The target is a Clan AA aspartic protease from Archaeoglobales.

Target sequence: MKFFPLVEFPCLGIKVENAFTGKRYPESGEVVAIIDTGYEGFLMLPEDIFTQLEFSKLSMSERTLLMPDGRILKTKGTYGFVIVNDYRVDGFIETSEIGEVILGLEFLSNFRITFDFCLKRLEIDTC

Starting nanobody, numbered sequentially along the chain: QVQLQESGGGLVQAGGSLRLSCAASGSTSGIILMGWYRQAPGKQRELLASITFRGNPIYADSVKDRFTISRDNAKNTVYLQINSLKPEDTAVYYCNSKNTWLVENEESYWGQGTQVTVSS

Backbone model:
């Protein structure tokens, strides 16, 4: 069981790893990812971070996502790793015109997650 | 310790196909990623494809359309199907495994390689 700070909205410090080359973002520390249950995918990255990780050099797949507002969003991506507290979780990492780092339902489904707004903490545990 | 044994290489005419196999033995429960590399004479070893423990494939852009990676977890075996072979595919093909869930304790193992030779 791991505890993380919970501020105005759910977020999590992560690293992203290209499983093909071992390239990581950020090279030190973590990047803040928004936890968004309205995003059905695993990890959405801004295009500049996606390119910096060299995912754009890999063979990519397209996805079509239905956003909560009814918008259709087209993405491209490939599989890689999200690193949470030194543990790797593999999933589909994609990019689009959205300029934020977002963790979705495909990521969350790997864990038992508790949002405790009273204690201002996020609990992550394995299933 | 993990041992990797490649097989399935050989001499093939251009336009043909091969299926390479990499069987893992030993302490295999920690394998998170297996991949195929190749090295032609005078060139650097290049990564072609990898597959995660959960079966998620990853390809170099240059090889996706002709190469397919797959795995059989029950046999701890990863396969590389190579179609429409070209003389430029001539190389030694190596299997690699990454054998830890923890980033800090990463271990990597290599097979001895299998030769693929494509004739015109």
């Amino acid at each position: 069981m791991k505890f993380f700070p919970l501020v105005e909205f759910p977020c999590l410090g992560i690293k992203v790893e290209n499983a093909f080359t071992g390239k990581r973002y950020p090279e030190s520390g973590e990047v803040v990812a928004i936890i968004d249950t309205g995003y059905e995918g695993f990890l959405m990255l801004p295009e500049d971070i996606f390119t910096q990780l060299e995912f754009s050099k890999l063979s990519m797949s397209e996805r079509t996502l239905l956003m909560p507002d009814g918008r259709i969003l087209k993405t491209k991506g490939t599989y890689g790793f999200v690193i949470v507290n030194d543990y790797r979780v593999d999933g589909f990492i994609e990019t689009s015109e959205i300029g934020e780092v977002i963790l979705g339902l495909e990521f969350l489904s790997n864990f038992r997650i508790t949002f405790d707004f009273c204690l201002k903490r996020l609990e992550i545990d394995t299933c | 310790q993990v041992q990797l044994q490649e097989s399935g290489g050989g001499l093939v005419q251009a336009g043909g196909s091969l299926r390479l196999s990499c069987a893992a033995s030993g302490s295999t429960s920690g394998i998170i990623l297996m991949g195929w590399y190749r090295q032609a004479p005078g060139k650097q070893r290049e990564l072609l494809a990898s597959i995660t423990f959960r079966g998620n494939p990853i390809y170099a852009d240059s090889v996706k359309d002709r190469f397919t990676i797959s795995r059989d977890n029950a046999k701890n075996t990863v396969y590389l199907q190579i179609n429409s072979l070209k003389p430029e595919d001539t190389a030694v093909y190596y299997c690699n495994s990454k054998n830890t869930w923890l980033v800090e304790n990463e271990e990597s193992y290599w097979g001895q390689g299998t030769q693929v030779t494509v004739s015109s």

All the structures and binding effects here are computed predictions, not measurements.

We begin with Leu102→Asp in the binder's CDR3, and predicted affinity increases. The leucine rests against the target's Tyr87, whereas the aspartate only grazes the target's Arg88. A negative charge may suit the neighbourhood of that arginine, but so faint a contact hardly explains the gain. This mutant becomes our working design.

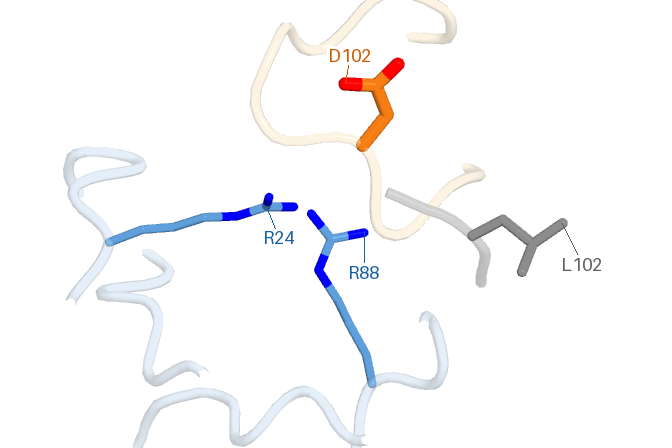
Leu102→Asp near target Arg24 and Arg88, with the old binder laid onto the new pose, the old side chain gray, the new one orange and target residues blue. Each close-up shows one of several predicted models, with close polar atoms joined by dashes; the text counts only contacts that most of the models share.

Next door in CDR3, Thr100→Ser and Trp101→Arg together make a better predicted binder. Position 100 gives up a backbone hydrogen bond to target Arg88, and the new arginine, like the tryptophan, merely brushes target Asp86. Binder Ile58 also loses touch with target Phe20. These contacts leave the improvement unexplained, but both edits are carried forward.

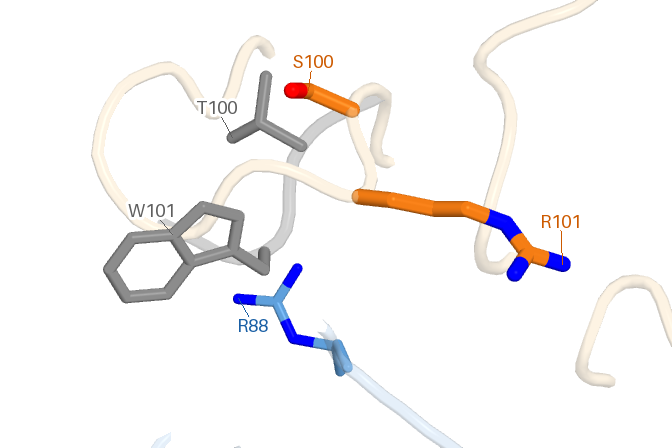
Thr100→Ser and Trp101→Arg beside target Arg88, with the old binder laid onto the new pose.

Moving to CDR2, we have Asn56→Asp with Ile58→Leu, and predicted affinity decreases sharply. Asn56 lies against target Tyr79 and hydrogen-bonds to target Asp90. Aspartate keeps the tyrosine contact but replaces that bond with a probably repulsive meeting of negative charges. The new leucine also touches Tyr79, yet misses the target's own Leu58, which isoleucine reaches. Either edit could contribute, and neither is kept.

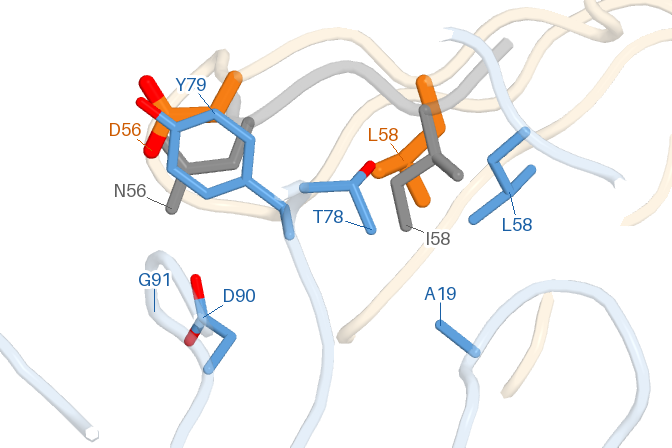
Asn56→Asp and Ile58→Leu among target residues including Leu58, Tyr79 and Asp90.

The mutant pairing Ile32→Phe in CDR1 with Phe53→Ser in CDR2 is a better predicted binder. Ile32 touches target Arg88; the larger ring keeps that contact and reaches target Phe81. Position 53 gives up only a glancing contact with target Asp90. Meanwhile, binder Arg101 settles against target Tyr87 and hydrogen-bonds to the backbone of Arg88. Fuller coverage of these target strands plausibly helps, though we cannot separate the edits. Both join the working design.

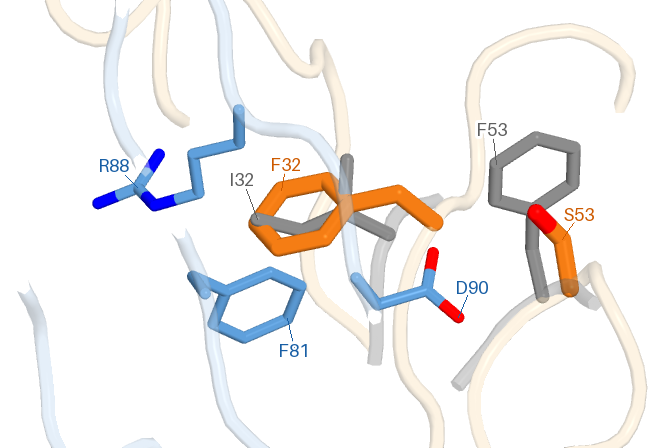
Ile32→Phe and Phe53→Ser with target Phe81, Arg88 and Asp90.

Now take Arg54→Tyr in CDR2, which leaves predicted affinity about the same. The arginine leans on target Asp90 and hydrogen-bonds to its backbone and to target Asn110. Tyrosine keeps the packing without the bonds, which suggests that they add little on balance. The working design retains arginine.

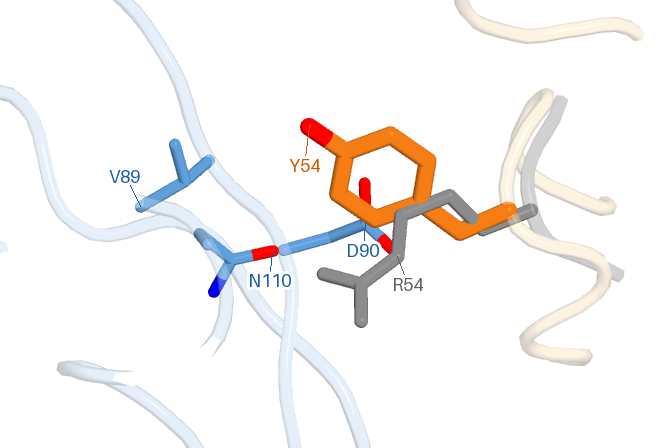
Arg54→Tyr with target Val89, Asp90 and Asn110.

With Ser50→Asp, also in CDR2, we get a comparable predicted binder. The serine makes no lasting contact, and the aspartate only skims Ala19 and Phe20 in a target loop. Those nonpolar side chains offer a carboxylate no partner, and it may be too peripheral to matter. We stay with serine.

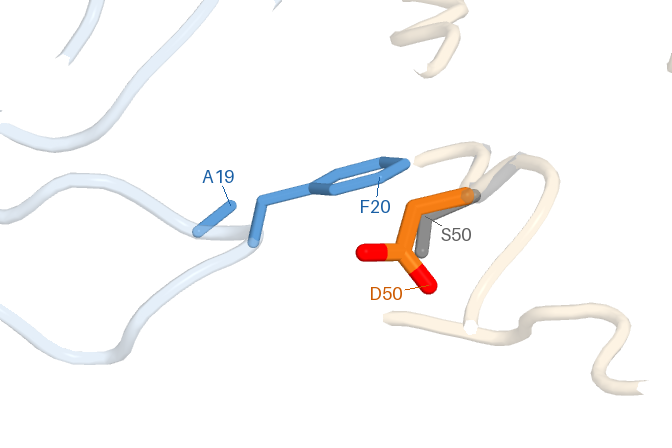
Ser50→Asp near target Ala19 and Phe20.

Combining Ser50→Tyr with Asp102→Ser gives a much poorer predicted binder. Even tyrosine scarcely reaches target Ala19 and Phe20. Ser102 gains a hydrogen bond to target Asp86, which the aspartate only grazes in the working design. In CDR2, however, binder Thr52, Arg54 and Pro57 lose their packing against target Phe81, Asp90 and Tyr79, respectively. That loosening may outweigh the new bonding in CDR3, and both edits are dropped.

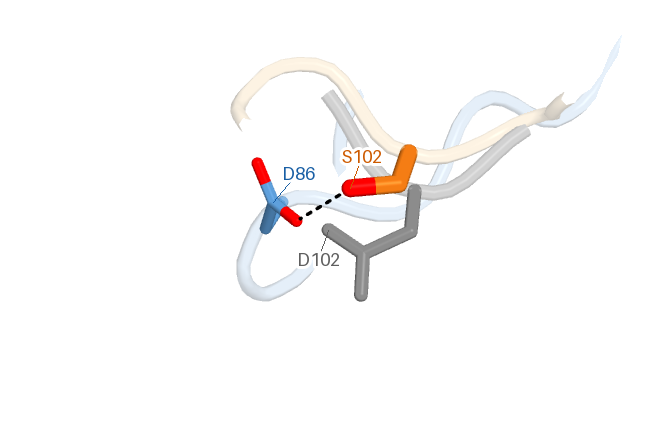
Asp102→Ser beside target Asp86.

When Leu33→Pro in CDR1 accompanies Asn56→Asp, predicted affinity decreases steeply. In the working design, Leu33 sits against target Phe81 and Asn56 bonds to target Asp90. This mutant cannot be placed reliably on the target, so we have no new contacts to read. Proline might distort the backbone, and aspartate might repel Asp90, but both ideas come from general chemistry. The working design stands.

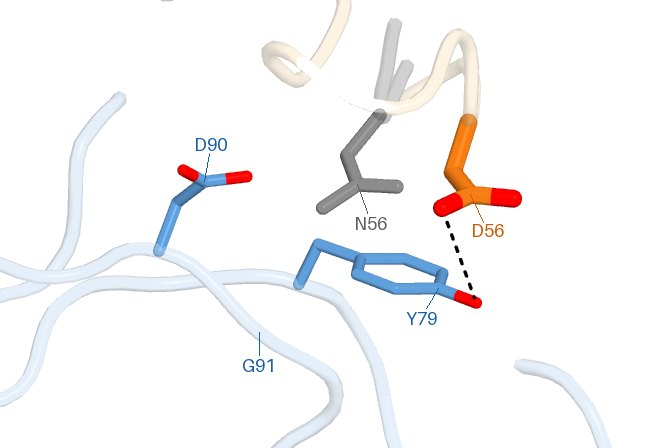
Asn56→Asp with target Tyr79, Asp90 and Gly91.

Back in CDR3, Ser100→Thr with Arg101→Ser yields a poorer predicted binder. Position 100 hardly touches target Arg88 either way. Arg101, though, lies along target Tyr87 and Arg88, bonds to the latter's backbone and forms a salt bridge with target Asp90. The short, neutral serine holds none of this, and binder Leu33 also leaves target Phe81. Losing arginine is the likelier cause, although it is not tested alone. Neither edit stays.

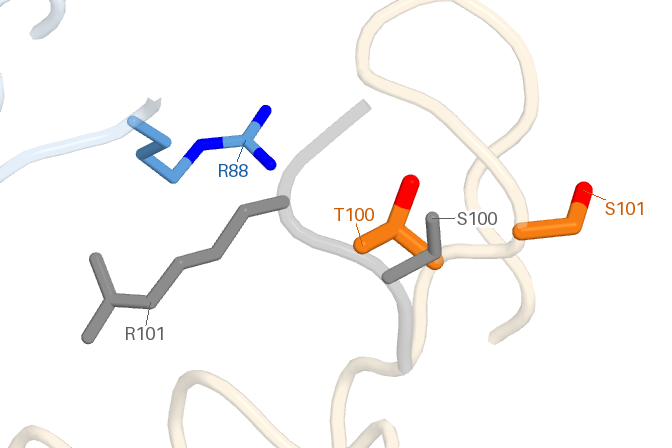
Ser100→Thr and Arg101→Ser near target Arg88, with the old binder laid onto the new pose.

Our next mutant carries Leu33→Val in CDR1 and Tyr59→Phe in CDR2, and it is a far poorer predicted binder. Valine still meets target Phe81, and phenylalanine preserves the backbone hydrogen bond with target Ser59, so the local contacts don't explain the drop. Elsewhere, binder Thr52, Arg54 and Arg101 lose packing against target Phe81, Asp90 and Arg88, respectively. Perhaps the original side chains help position the loops, and we keep both of them.

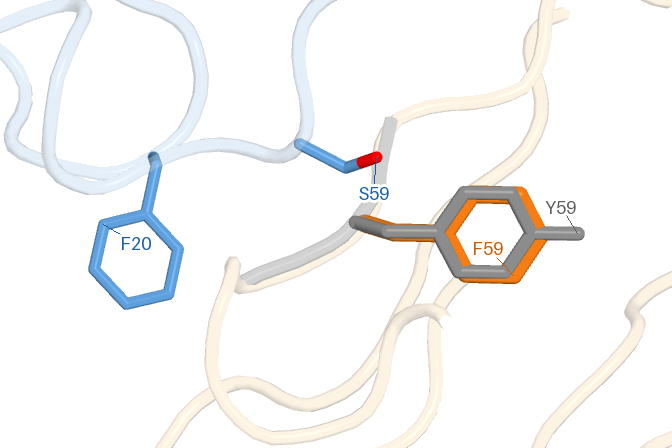
Tyr59→Phe with target Phe20 and Ser59.

For Asn56→Asp with Arg101→Lys, predicted affinity decreases. Asp56 again trades a hydrogen bond to target Asp90 for a like charge beside it. Lysine is positive, yet keeps none of arginine's contacts with target Tyr87, Arg88 or Asp90. Charge alone may therefore be insufficient at 101, where arginine offers a broad, flat hydrogen-bonding group, but the accompanying edit clouds that reading. This pair is set aside.

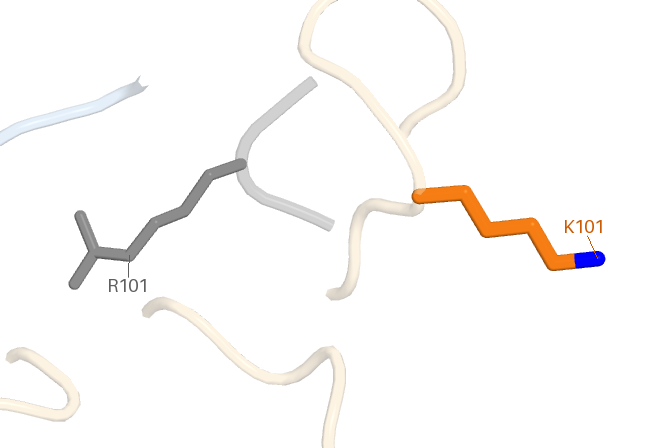
Arg101→Lys, with the old binder laid onto the new pose and no target residue close enough to draw.

On its own, Arg54→Lys leaves predicted affinity essentially unchanged. Here lysine does reproduce arginine's contacts, resting on target Asp90 and bonding to its backbone and to target Asn110. Together with the tyrosine result, this suggests a tolerant position where different large side chains can cover Asp90. The working design is unaltered.

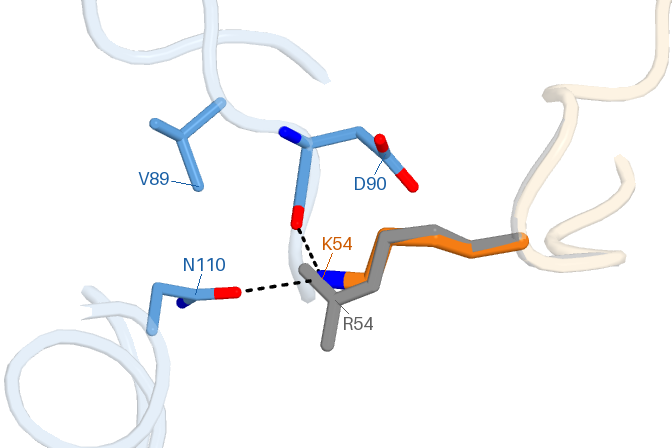
Arg54→Lys with target Val89, Asp90 and Asn110.

Consider Asn56→Tyr with Ile58→Leu, a poorer predicted binder. Tyrosine spreads over target Tyr79, Asp90 and Gly91 but lacks asparagine's hydrogen bond to Asp90. The binder's leucine keeps contact with target Leu58 and Tyr79 and adds Ala19 and Phe20. Notice that both new side chains touch more of the target, apparently without making up for the missing bond or for packing lost at binder Pro57, Asp61 and Arg101. We keep neither.

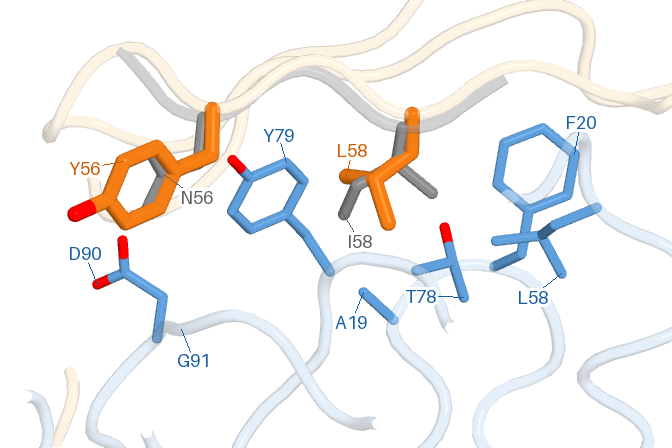
Asn56→Tyr and Ile58→Leu among target residues including Phe20, Leu58, Tyr79 and Asp90.

Pair Asn56→Tyr with Arg101→Tyr, and predicted affinity decreases against the working design. Tyr56 again covers target Asp90 without bonding to it, and binder Pro57 again parts from target Tyr79. Tyr101 preserves the backbone pairing with target Arg88 but loses arginine's packing and its salt bridge to Asp90. Each edit thus removes a polar partner of that aspartate, a plausible reason for the decline. Neither goes forward.

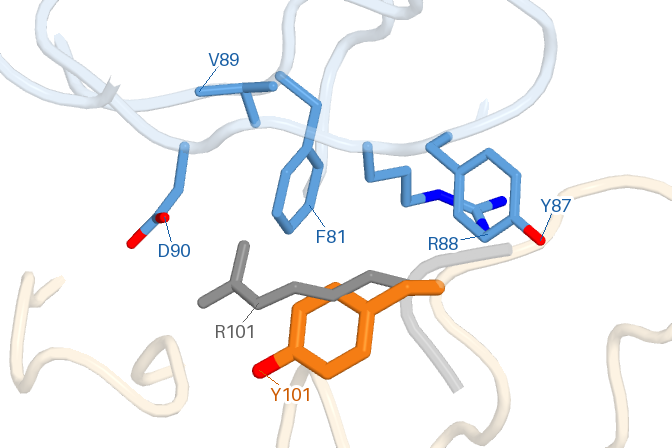
Arg101→Tyr with target Phe81, Tyr87, Arg88, Val89 and Asp90.

Pro57→Lys in CDR2 and Glu104→Lys in CDR3 together leave predicted affinity about level. At 104, a like charge near target Asp86 becomes a salt bridge, which should be favorable. But Lys57 in the binder largely loses proline's contact with target Tyr79, and binder Arg101 loses packing against target Arg88. Gains and losses may cancel, and the working design stays as it is.

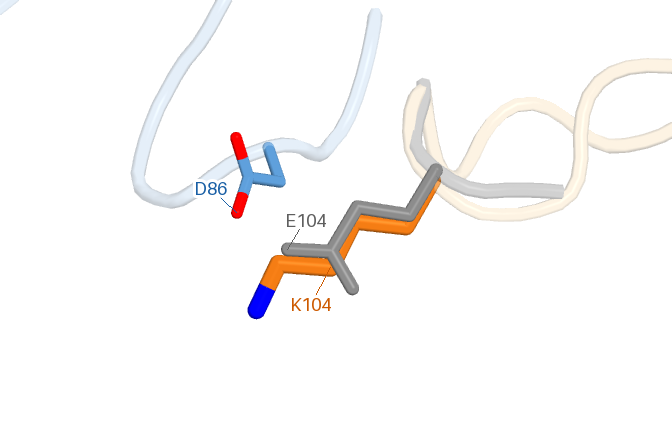
Glu104→Lys beside target Asp86.

With Ser100→Gln, the mutant is a similar predicted binder. The longer side chain hydrogen-bonds to target Arg88, which serine only brushes, and binder Val103 and Glu104 gain polar contacts with target Arg24. In exchange, binder Arg101 loses its contact with target Tyr87 and its bonds to the Arg88 backbone. CDR3 seems to swap one arrangement for another of similar worth, so the edit is not adopted.

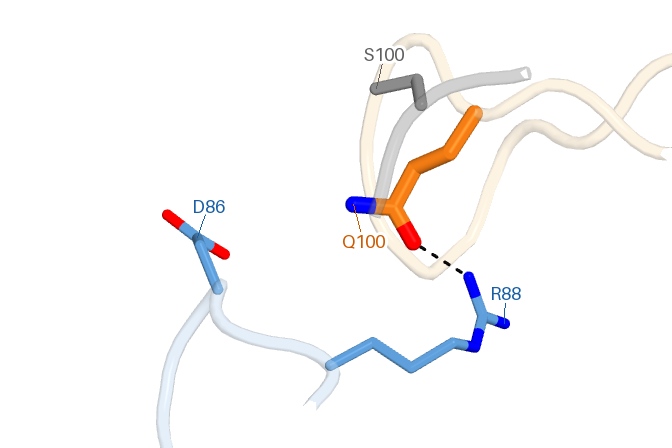
Ser100→Gln with target Asp86 and Arg88.

The best design overall is therefore the fourth mutant, carrying Ile32→Phe, Phe53→Ser, Thr100→Ser, Trp101→Arg and Leu102→Asp. It is a far better predicted binder than the starting nanobody, and its interface is modelled with confidence.

Final sequence: QVQLQESGGGLVQAGGSLRLSCAASGSTSGIFLMGWYRQAPGKQRELLASITSRGNPIYADSVKDRFTISRDNAKNTVYLQINSLKPEDTAVYYCNSKNSRDVENEESYWGQGTQVTVSS

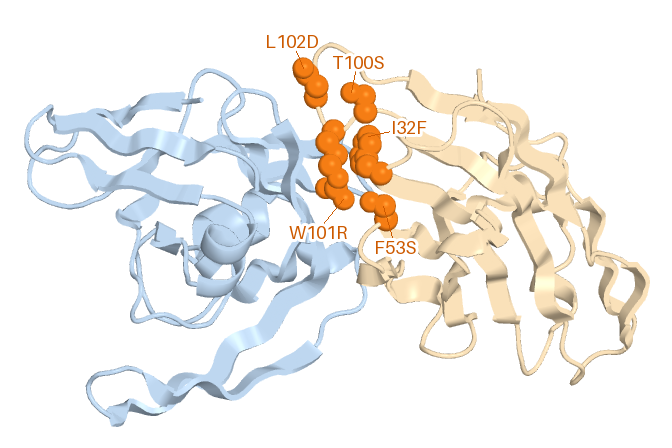
The whole final complex, with the target pale blue, the binder pale orange and side chains that differ from the start as orange spheres.

So what does this target want? The predictions favor a binder that covers its strand residues Tyr79, Phe81, Tyr87 and Arg88 while giving its Asp90 polar partners. On the binder, those partners are the neutral hydrogen-bonding Thr52 and Asn56, and the positive Arg101. Around them, the favored design has an aromatic ring at 32 and leucine at 33 against target Phe81, with Pro57 and Ile58 against target Tyr79. Binder Leu47 and Ala60 cover target Phe20, while binder Tyr59, Asp61 and Val103 supply backbone hydrogen bonds.

At binder position 102, the predictions prefer aspartate to leucine. They allow some freedom at 54, where lysine or tyrosine can replace arginine, and at 100, where glutamine can replace serine. They disfavor mutants that put an acid or a bulky ring at 56, replace Arg101 or Leu33, or combine Tyr50 with Ser102, although all those warnings come from paired edits. Above all, they favor keeping the partners of target Asp90 and the surrounding packing intact over adding contacts at their expense.